Mutating a minibinder against a MarR family regulator

The starting design is an 82-residue helical minibinder that lies against a helix and neighbouring strands of its target, a MarR family DNA-binding transcriptional regulator from Dehalogenimonas.

Target sequence: MIEDNQFPRVAETDLIFLLFRARQSIYRVSEHEASRCGVTLEQATVMRLIEANAEISIENICRIMIREHHTITSLIARMVKNGLVTVTKGARGKISLALTPKGDEILGKMNSTKNRGGGVSILSDLERRRLAHYLQKITKHALQEAGRLEDYDIPGGPGDKIPED

Starting design: DEDDEETDKVMDRLYDALDEISKSDDEELRKRANSLSSAVLYIYPVALRRGKAEGGSPQDAIYNILKEESEDNAELFKEIMS

Modelled complex:
């Protein structure tokens, strides 16, 4: 018997292109806002991470951004030179990061634009929790295939648990 | 300023070498490199100020501060910049 297919299948390559398109469209908006404020998108991302978690570690930034340690320290060094971030020695030799008043002001300008949320605010809470799970699942698999899971995994982070419906 | 330019060159050389180390299979070497790059972040502004005041090079100033705080970081920095 020929089965009726009421729902079109989504090929793996189609899903990869959808992920790319979603990323590109969201990043295009975010990049525009960062540029208007005189910072790069990567600088804006680091500033948001510092704001969201006081004294976030360089290691956590690397894990979240999936970037090599020296890439992140180089980026931060430039942000220090430009007066956006301060770096101090914390307990047991750990690096402490904080936004300067200039960094806070720039971040406040970016957050005050009408185009906040980058399109994901159109999803319901359940849809966001489910999507986070799928994205984390894909990310962990890709990191494992690259042999980098221990370098960049965020155990217990957003999407690790299957949302209840 | 020319002193800022020399400092930028030192930092560029350091980050180029760290990029090569990141490709290494030697996990212990990668951990040492990460420790060094973190330490240089907070040492760099102090080293630049000392270099200008004392007339030494930025590279020597960074090395001297690293040696005071961590022999391992100082040794790796010296090896990288040699």
């Amino acid at each position: 018997m020929i089965e009726d297919n009421q729902f079109p299948r989504v090929a793996e390559t189609d899903l990869i292109f959808l992920l790319f398109r979603a990323r590109q469209s969201i990043y295009r908006v975010s990049e525009h806002e960062a540029s208007r404020c005189g910072v790069t998108l990567e600088q804006a991302t680091v500033m948001r991470l510092i704001e969201a978690n006081a004294e976030i570690s360089i290691e956590n930034i690397c894990r979240i951004m999936i970037r090599e340690h020296h890439t992140i320290t180089s980026l931060i060094a430039r942000m220090v030179k430009n007066g956006l971030v301060t770096v101090t020695k914390g307990a047991r030799g750990k690096i402490s990061l904080a936004l300067t008043p200039k960094g806070d002001e720039i971040l406040g300008k970016m957050n005050s634009t009408k185009n906040r949320g980058g399109g994901v605010s159109i999803l319901s809470d359940l849809e966001r929790r489910r999507l986070a799970h799928y994205l984390q699942k894909i990310t962990k698999h890709a990191l494992q295939e690259a042999g980098r899971l221990e370098d960049y995994d965020i155990p217990g982070g957003p999407g690790d648990k299957i949302p209840e419906d | 300023d020319e002193d800022d330019e020399e400092t930028d060159k030192v930092m560029d050389r350091l980050y180029d070498a760290l990029d090569e180390i990141s490709k290494s299979d030697d996990e212990e070497l990668r951990k040492r490199a990460n420790s060094l790059s973190s330490a240089v972040l907070y040492i760099y502004p102090v080293a630049l100020r000392r270099g200008k005041a004392e007339g030494g090079s930025p590279q020597d100033a960074i090395y001297n501060i690293l040696k005071e705080e961590s022999e391992d970081n100082a040794e790796l920095f010296k090896e990288i910049m040699s």

All structures and outcomes here are computational predictions, not experimental measurements.

From the binder's first helix, Asp8 forms a salt bridge with target Lys81, and Tyr15 rests against target Thr73 and Ser74. Binder Leu18 and Asp19 both meet target His70, Asp19 with a hydrogen bond. Along the second helix, Asn34 leans on target His69, while Ser37 and Ser38 hydrogen-bond to it. Binder Leu41 covers target Thr73, Ile76 and Ala77, and binder Tyr42 lies against target Lys89 and Ile95. From the third helix, Glu69 forms a salt bridge with target Lys89. All mutations below are in the binder.

1. Q: What does Ser38Thr, in the second helix, do to the starting design? A: The candidate ranks better. Threonine keeps the hydrogen bond to target His69 and also reaches target Ile95, plausibly because its extra methyl group suits that nonpolar side chain. The mutation is carried forward.

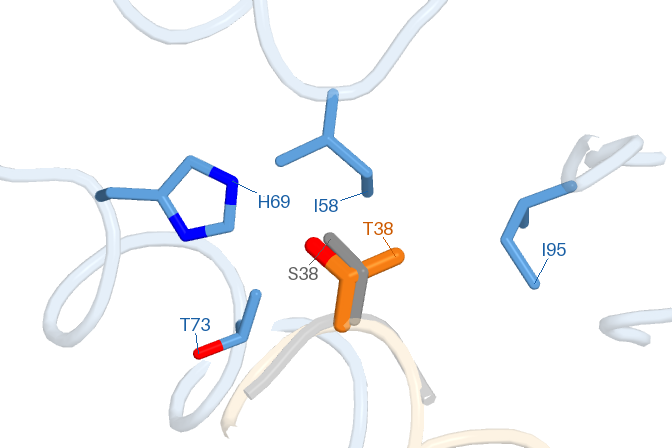
Ser38Thr is shown with the old side chain in gray, the new one in orange, and target Ile58, His69, Thr73 and Ile95 in blue. These views use one predicted model apiece and draw its polar contacts as dashes; only those that persist from model to model count as bonds in the text.

2. Q: How does Asp19Gly, in the first helix, fare? A: Predicted binding is improved, and Gly19 is kept. Aspartate lies against target His70 and hydrogen-bonds to it, whereas glycine hardly reaches it. The lost contacts do not explain the gain, though holding a charged group at the interface may cost more than the bond repays.

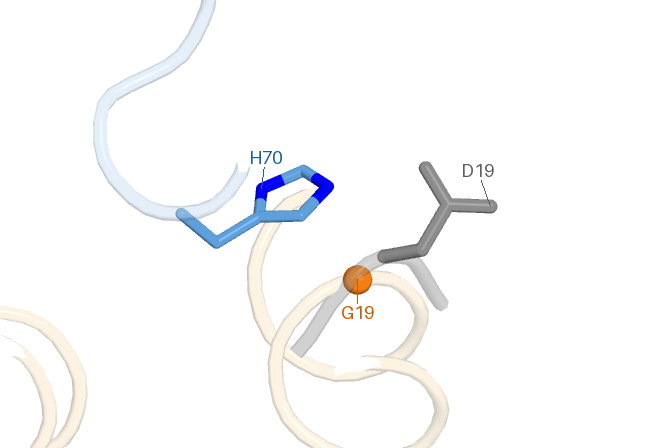
Asp19Gly is shown beside target His70.

3. Q: What follows from Tyr15Ser, one turn earlier? A: It ranks worse than the best design so far, so Tyr15 stays. Tyrosine spreads over target His70, Thr73 and Ser74, while serine only grazes His70 and Ser74. A short side chain apparently cannot replace the broad surface of the ring.

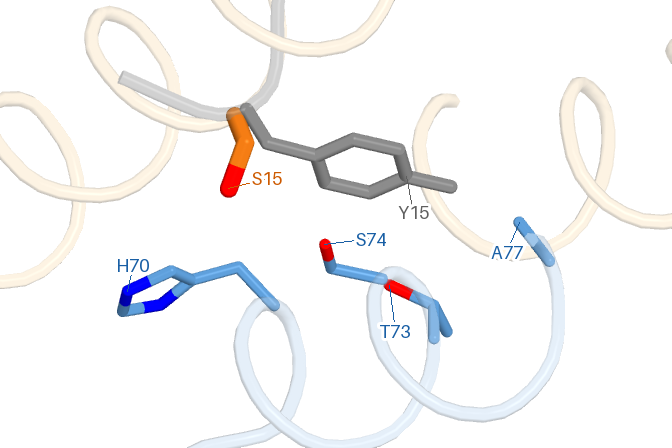
Tyr15Ser is shown with target His70, Thr73, Ser74 and Ala77.

4. Q: What is the effect of Ser37Gly in the second helix? A: The modelled interface improves, and Gly37 joins Thr38 and Gly19. Serine's hydrogen bond to target His69 disappears, and its contact with target Thr73 becomes faint. Removing the side chain may let the helices settle together more comfortably, but the contacts alone do not account for the result.

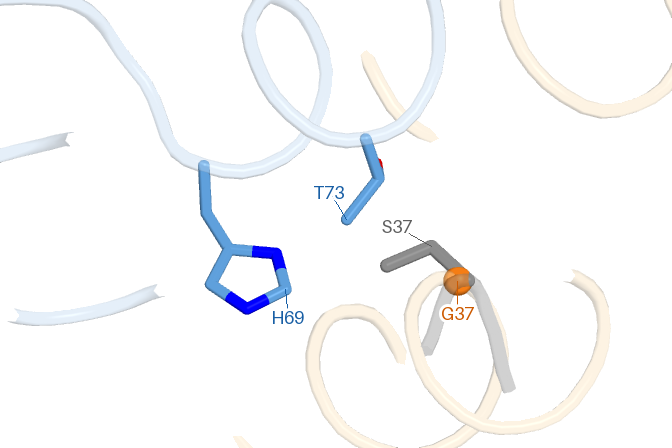
Ser37Gly is shown next to target His69 and Thr73.

5. Q: How does the design respond to Leu41Tyr, also in the second helix? A: It ranks far worse, and Leu41 is retained. Leucine nestles among target Thr73, Ile76, Ala77 and Val87, a largely nonpolar patch. With tyrosine, the binder cannot be placed reliably on the target, so there are no new contacts to interpret. The longer, hydroxyl-tipped side chain probably does not fit.

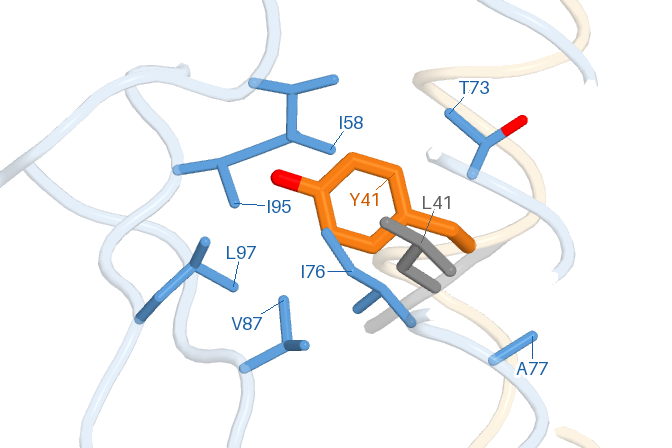
Leu41Tyr is shown among target Ile58, Thr73, Ile76, Ala77, Val87, Ile95 and Leu97.

6. Q: What happens with Lys67Ala in the third helix? A: The mutation is predicted to be neutral and is not adopted. Neither residue makes lasting contact with the target. Elsewhere, a salt bridge that the best design so far makes between binder Asp12 and target Arg78 is lost, which suggests that this pairing adds little.

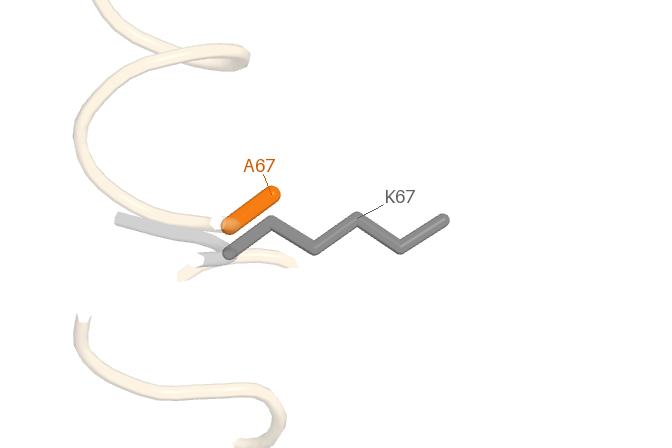
Lys67Ala is shown with no target residue near enough to draw.

7. Q: What does Asp1Ser do at the start of the chain? A: Predicted binding is essentially unchanged, and Asp1 stays. This loop position does not engage the target with either side chain, so its charge seems unimportant to the interface.

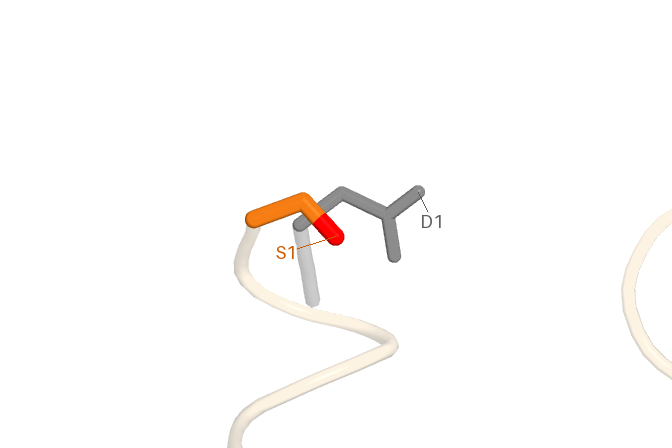
Asp1Ser is shown without target residues, as none lies close by.

8. Q: How does Pro45Ala, in the second helix, compare? A: It ranks about the same and is set aside. Proline only brushes target Val80, whereas alanine, usually a better helix former, sits against target Val87. Binder Tyr42 gains contact with target Thr88, and binder Tyr44 with target Ala77. These gains may be offset by losses: binder Asp12, Tyr15 and Leu41 part from target Arg78, Ala77 and Thr73, respectively.

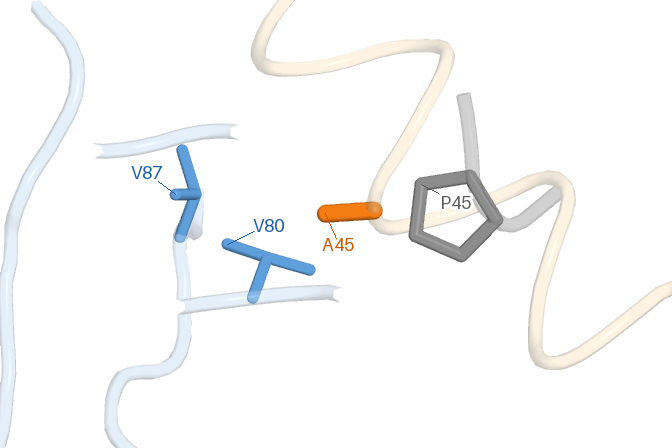
Pro45Ala is shown with target Val80 and Val87.

9. Q: What comes of Lys52Val, in the loop after the second helix? A: The modelled interface is about as good as before, and Lys52 remains. Neither lysine nor valine holds a contact with the target, which probably explains why trading a charge for a nonpolar group matters so little.

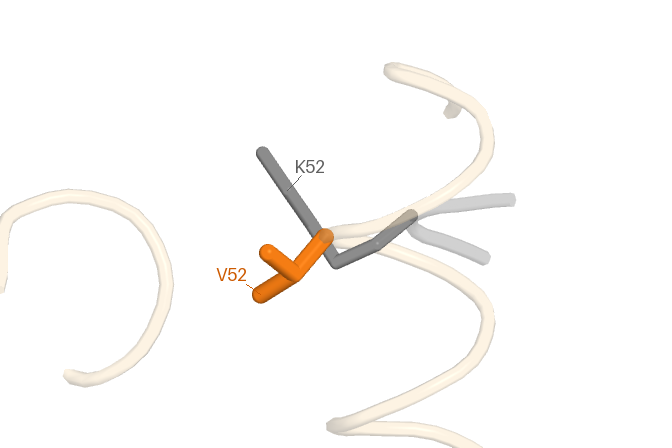
Lys52Val is shown with no target residue in drawing range.

10. Q: What about the combination Tyr15Ser + Lys52Val? A: Predicted binding is reduced, and the pair is dropped. Tyr15 now rests on target Thr73, Ser74 and Ala77, while serine merely skims target His70 and Ser74. Position 52 stays out of the interface. Given how each mutation behaves alone, the missing ring is the likely cause.

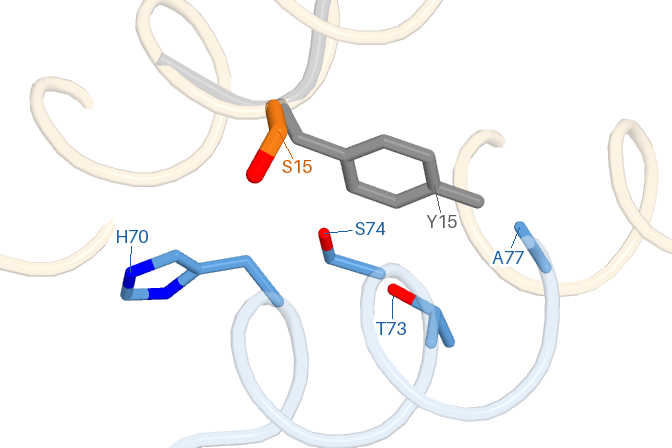
The Tyr15Ser mutation of this pair is shown with target His70, Thr73, Ser74 and Ala77.

11. Q: And how does Tyr15Ser + Val40Ala fare? A: The modelled interface deteriorates sharply, and neither mutation is kept. Serine again leaves only glancing contact with target His70 and Ser74. Position 40, in the second helix, has no stable target contact before or after. The drop exceeds those of the earlier Tyr15Ser candidates, so valine may support the binder's own fold, but Val40Ala is not tested alone.

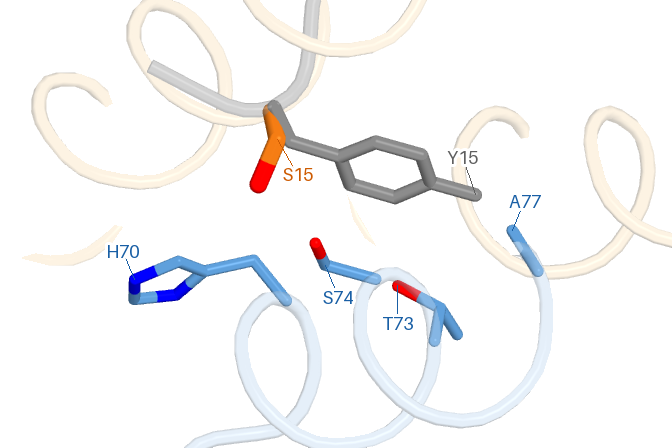
Tyr15Ser is shown facing target His70, Thr73, Ser74 and Ala77.

12. Q: What does Leu18Lys do in the first helix? A: It is predicted to be strongly deleterious, so Leu18 stays. Leucine by now only brushes target His70. Lysine presses against that residue and hydrogen-bonds to target His69, while binder Thr38 loses its own bond to His69. The new bond may come at the cost of disturbing this arrangement and partly burying a positive charge.

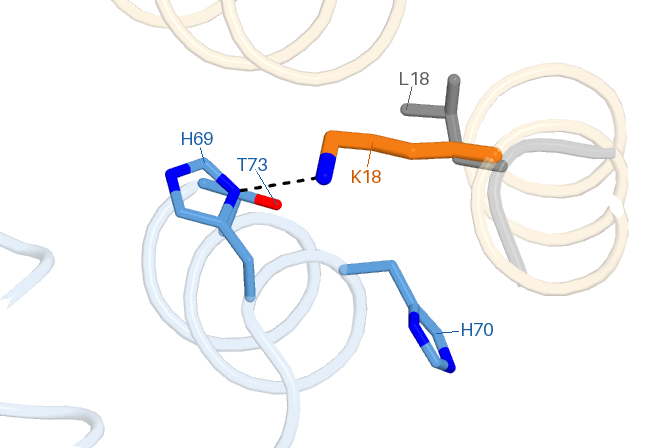
Leu18Lys is shown with target His69, His70 and Thr73.

13. Q: What is the result of Glu69Ser in the binder's third helix? A: The candidate ranks worse and is discarded. Glutamate forms a salt bridge with target Lys89, and serine makes no lasting contact in its place. Both reach and negative charge are probably needed to engage that lysine.

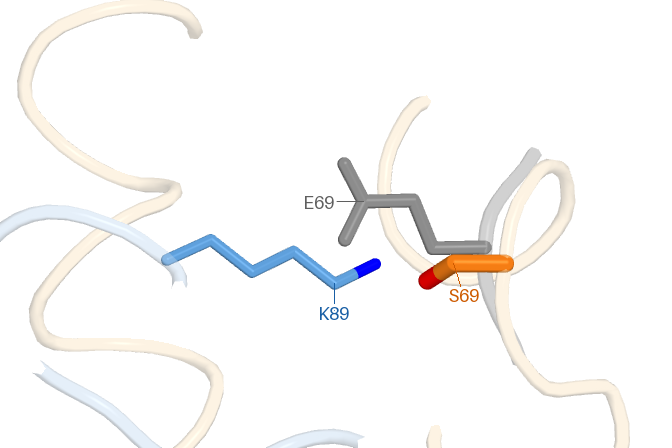
Glu69Ser is shown beside target Lys89.

14. Q: How does Asn34Leu, in the second helix, turn out? A: Predicted binding is greatly reduced, and Asn34 is retained. Both side chains lie against target His69, so the contacts do not explain the difference. One possibility is that a polar amide suits the surroundings of this histidine better than a hydrocarbon of similar size.

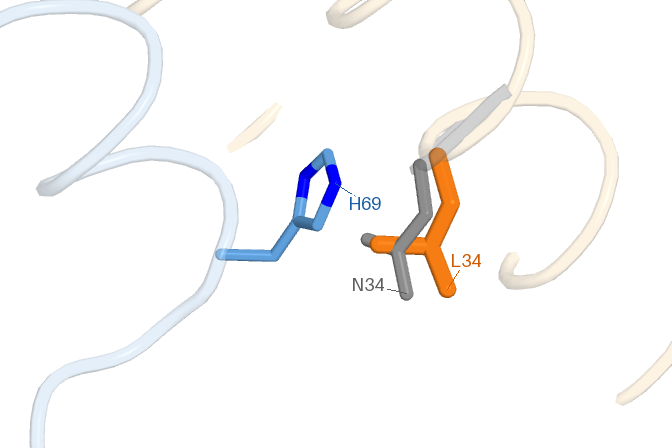
Asn34Leu is shown next to target His69.

15. Q: What happens with Tyr15Asn? A: The modelled interface deteriorates, and tyrosine stays. Asparagine keeps contact with target Ser74 but gives up Thr73 and Ala77. Binder Leu18 gains firmer contact with target His70, evidently not enough to compensate. As with serine, a smaller polar residue seems to cover too little of the target helix.

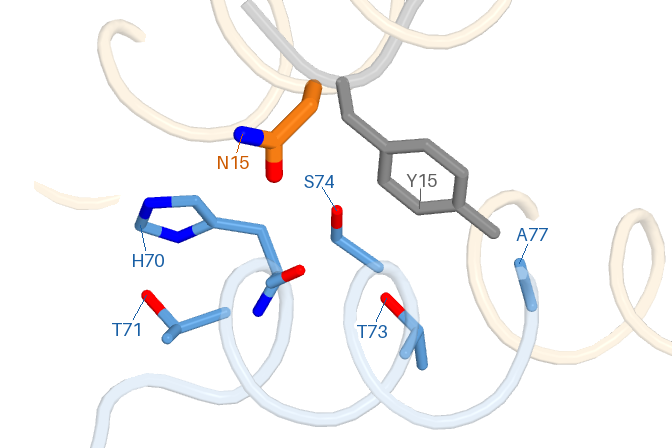
Tyr15Asn is shown with target His70, Thr71, Thr73, Ser74 and Ala77.

16. Q: What does Pro45Ala + Ala47Leu do in the second helix? A: The pair is predicted to be beneficial, and both are carried forward. Ala45 again trades proline's faint touch on target Val80 for contact with target Val87, while position 47 stays off the target. Binder Tyr42, Tyr44 and Leu48 gain contacts with target Thr88, Ala77 and Val80, respectively, and binder Asp12 loses its salt bridge to target Arg78. Since Pro45Ala alone is neutral, Leu47 appears to contribute, by itself or together with Ala45, perhaps by steadying this end of the helix.

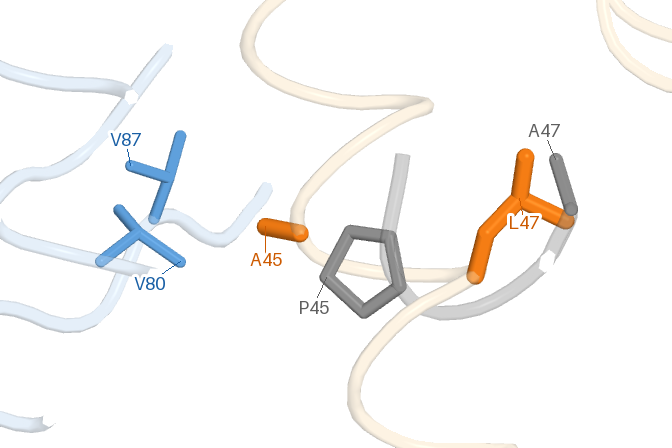
Pro45Ala + Ala47Leu is shown with target Val80 and Val87.

17. Q: What is the effect of Thr38Ser, which restores the starting residue? A: Predicted binding is about the same, and Thr38 remains. Serine keeps the hydrogen bond to target His69 but loses contact with target Ile95. The methyl group that seemed useful in the starting design appears dispensable in this one.

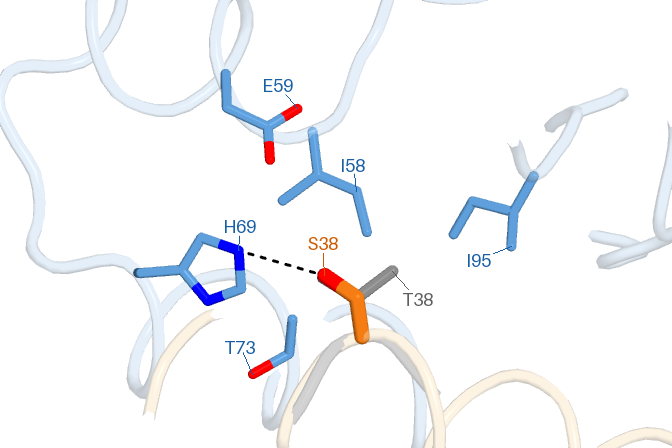
Thr38Ser is shown with target Ile58, Glu59, His69, Thr73 and Ile95.

The best design overall is candidate 16, which carries Asp19Gly + Ser37Gly + Ser38Thr + Pro45Ala + Ala47Leu. It ranks far better than the starting design, and its interface is predicted with confidence.

Final design: DEDDEETDKVMDRLYDALGEISKSDDEELRKRANSLGTAVLYIYAVLLRRGKAEGGSPQDAIYNILKEESEDNAELFKEIMS

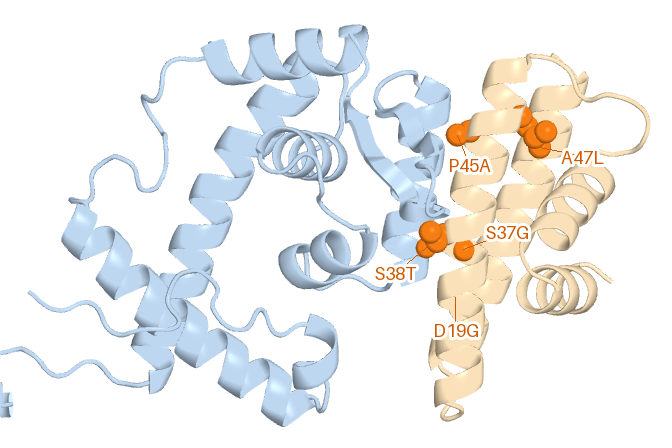
The whole final complex is shown with the target in pale blue, the binder in pale orange, and side chains that differ from the start as orange spheres.

Against this target, the predictions favor a binder helix with a closely fitted nonpolar face. Binder Leu41 sits on target Ile76, Ala77 and Val87. Around it, binder Tyr42 lies along the target strand from Val87 to Lys89, Tyr44 meets target Ala77 and Lys81, and Leu48 meets target Val80 and Lys81. A small alanine at binder position 45 is favored when paired with leucine at 47. On the first helix, the large ring of Tyr15 covers target Thr73 and Ser74.

Around this patch, the predictions favor matched polar groups. Acidic binder residues at 8 and 69 pair with target Lys81 and Lys89, and binder Arg49 hydrogen-bonds to the backbone of target Val87, although of these only position 69 is probed by mutation. Near target His69 and His70, the preferred binder residues are asparagine at 34, threonine or serine at 38, and glycine at 19 and 37, even though the glycines give up hydrogen bonds.

The changes to avoid, by these predictions, are tyrosine at binder position 41, lysine at 18, leucine at 34, a small polar residue at 15 (especially serine together with Val40Ala), and loss of the acid at 69.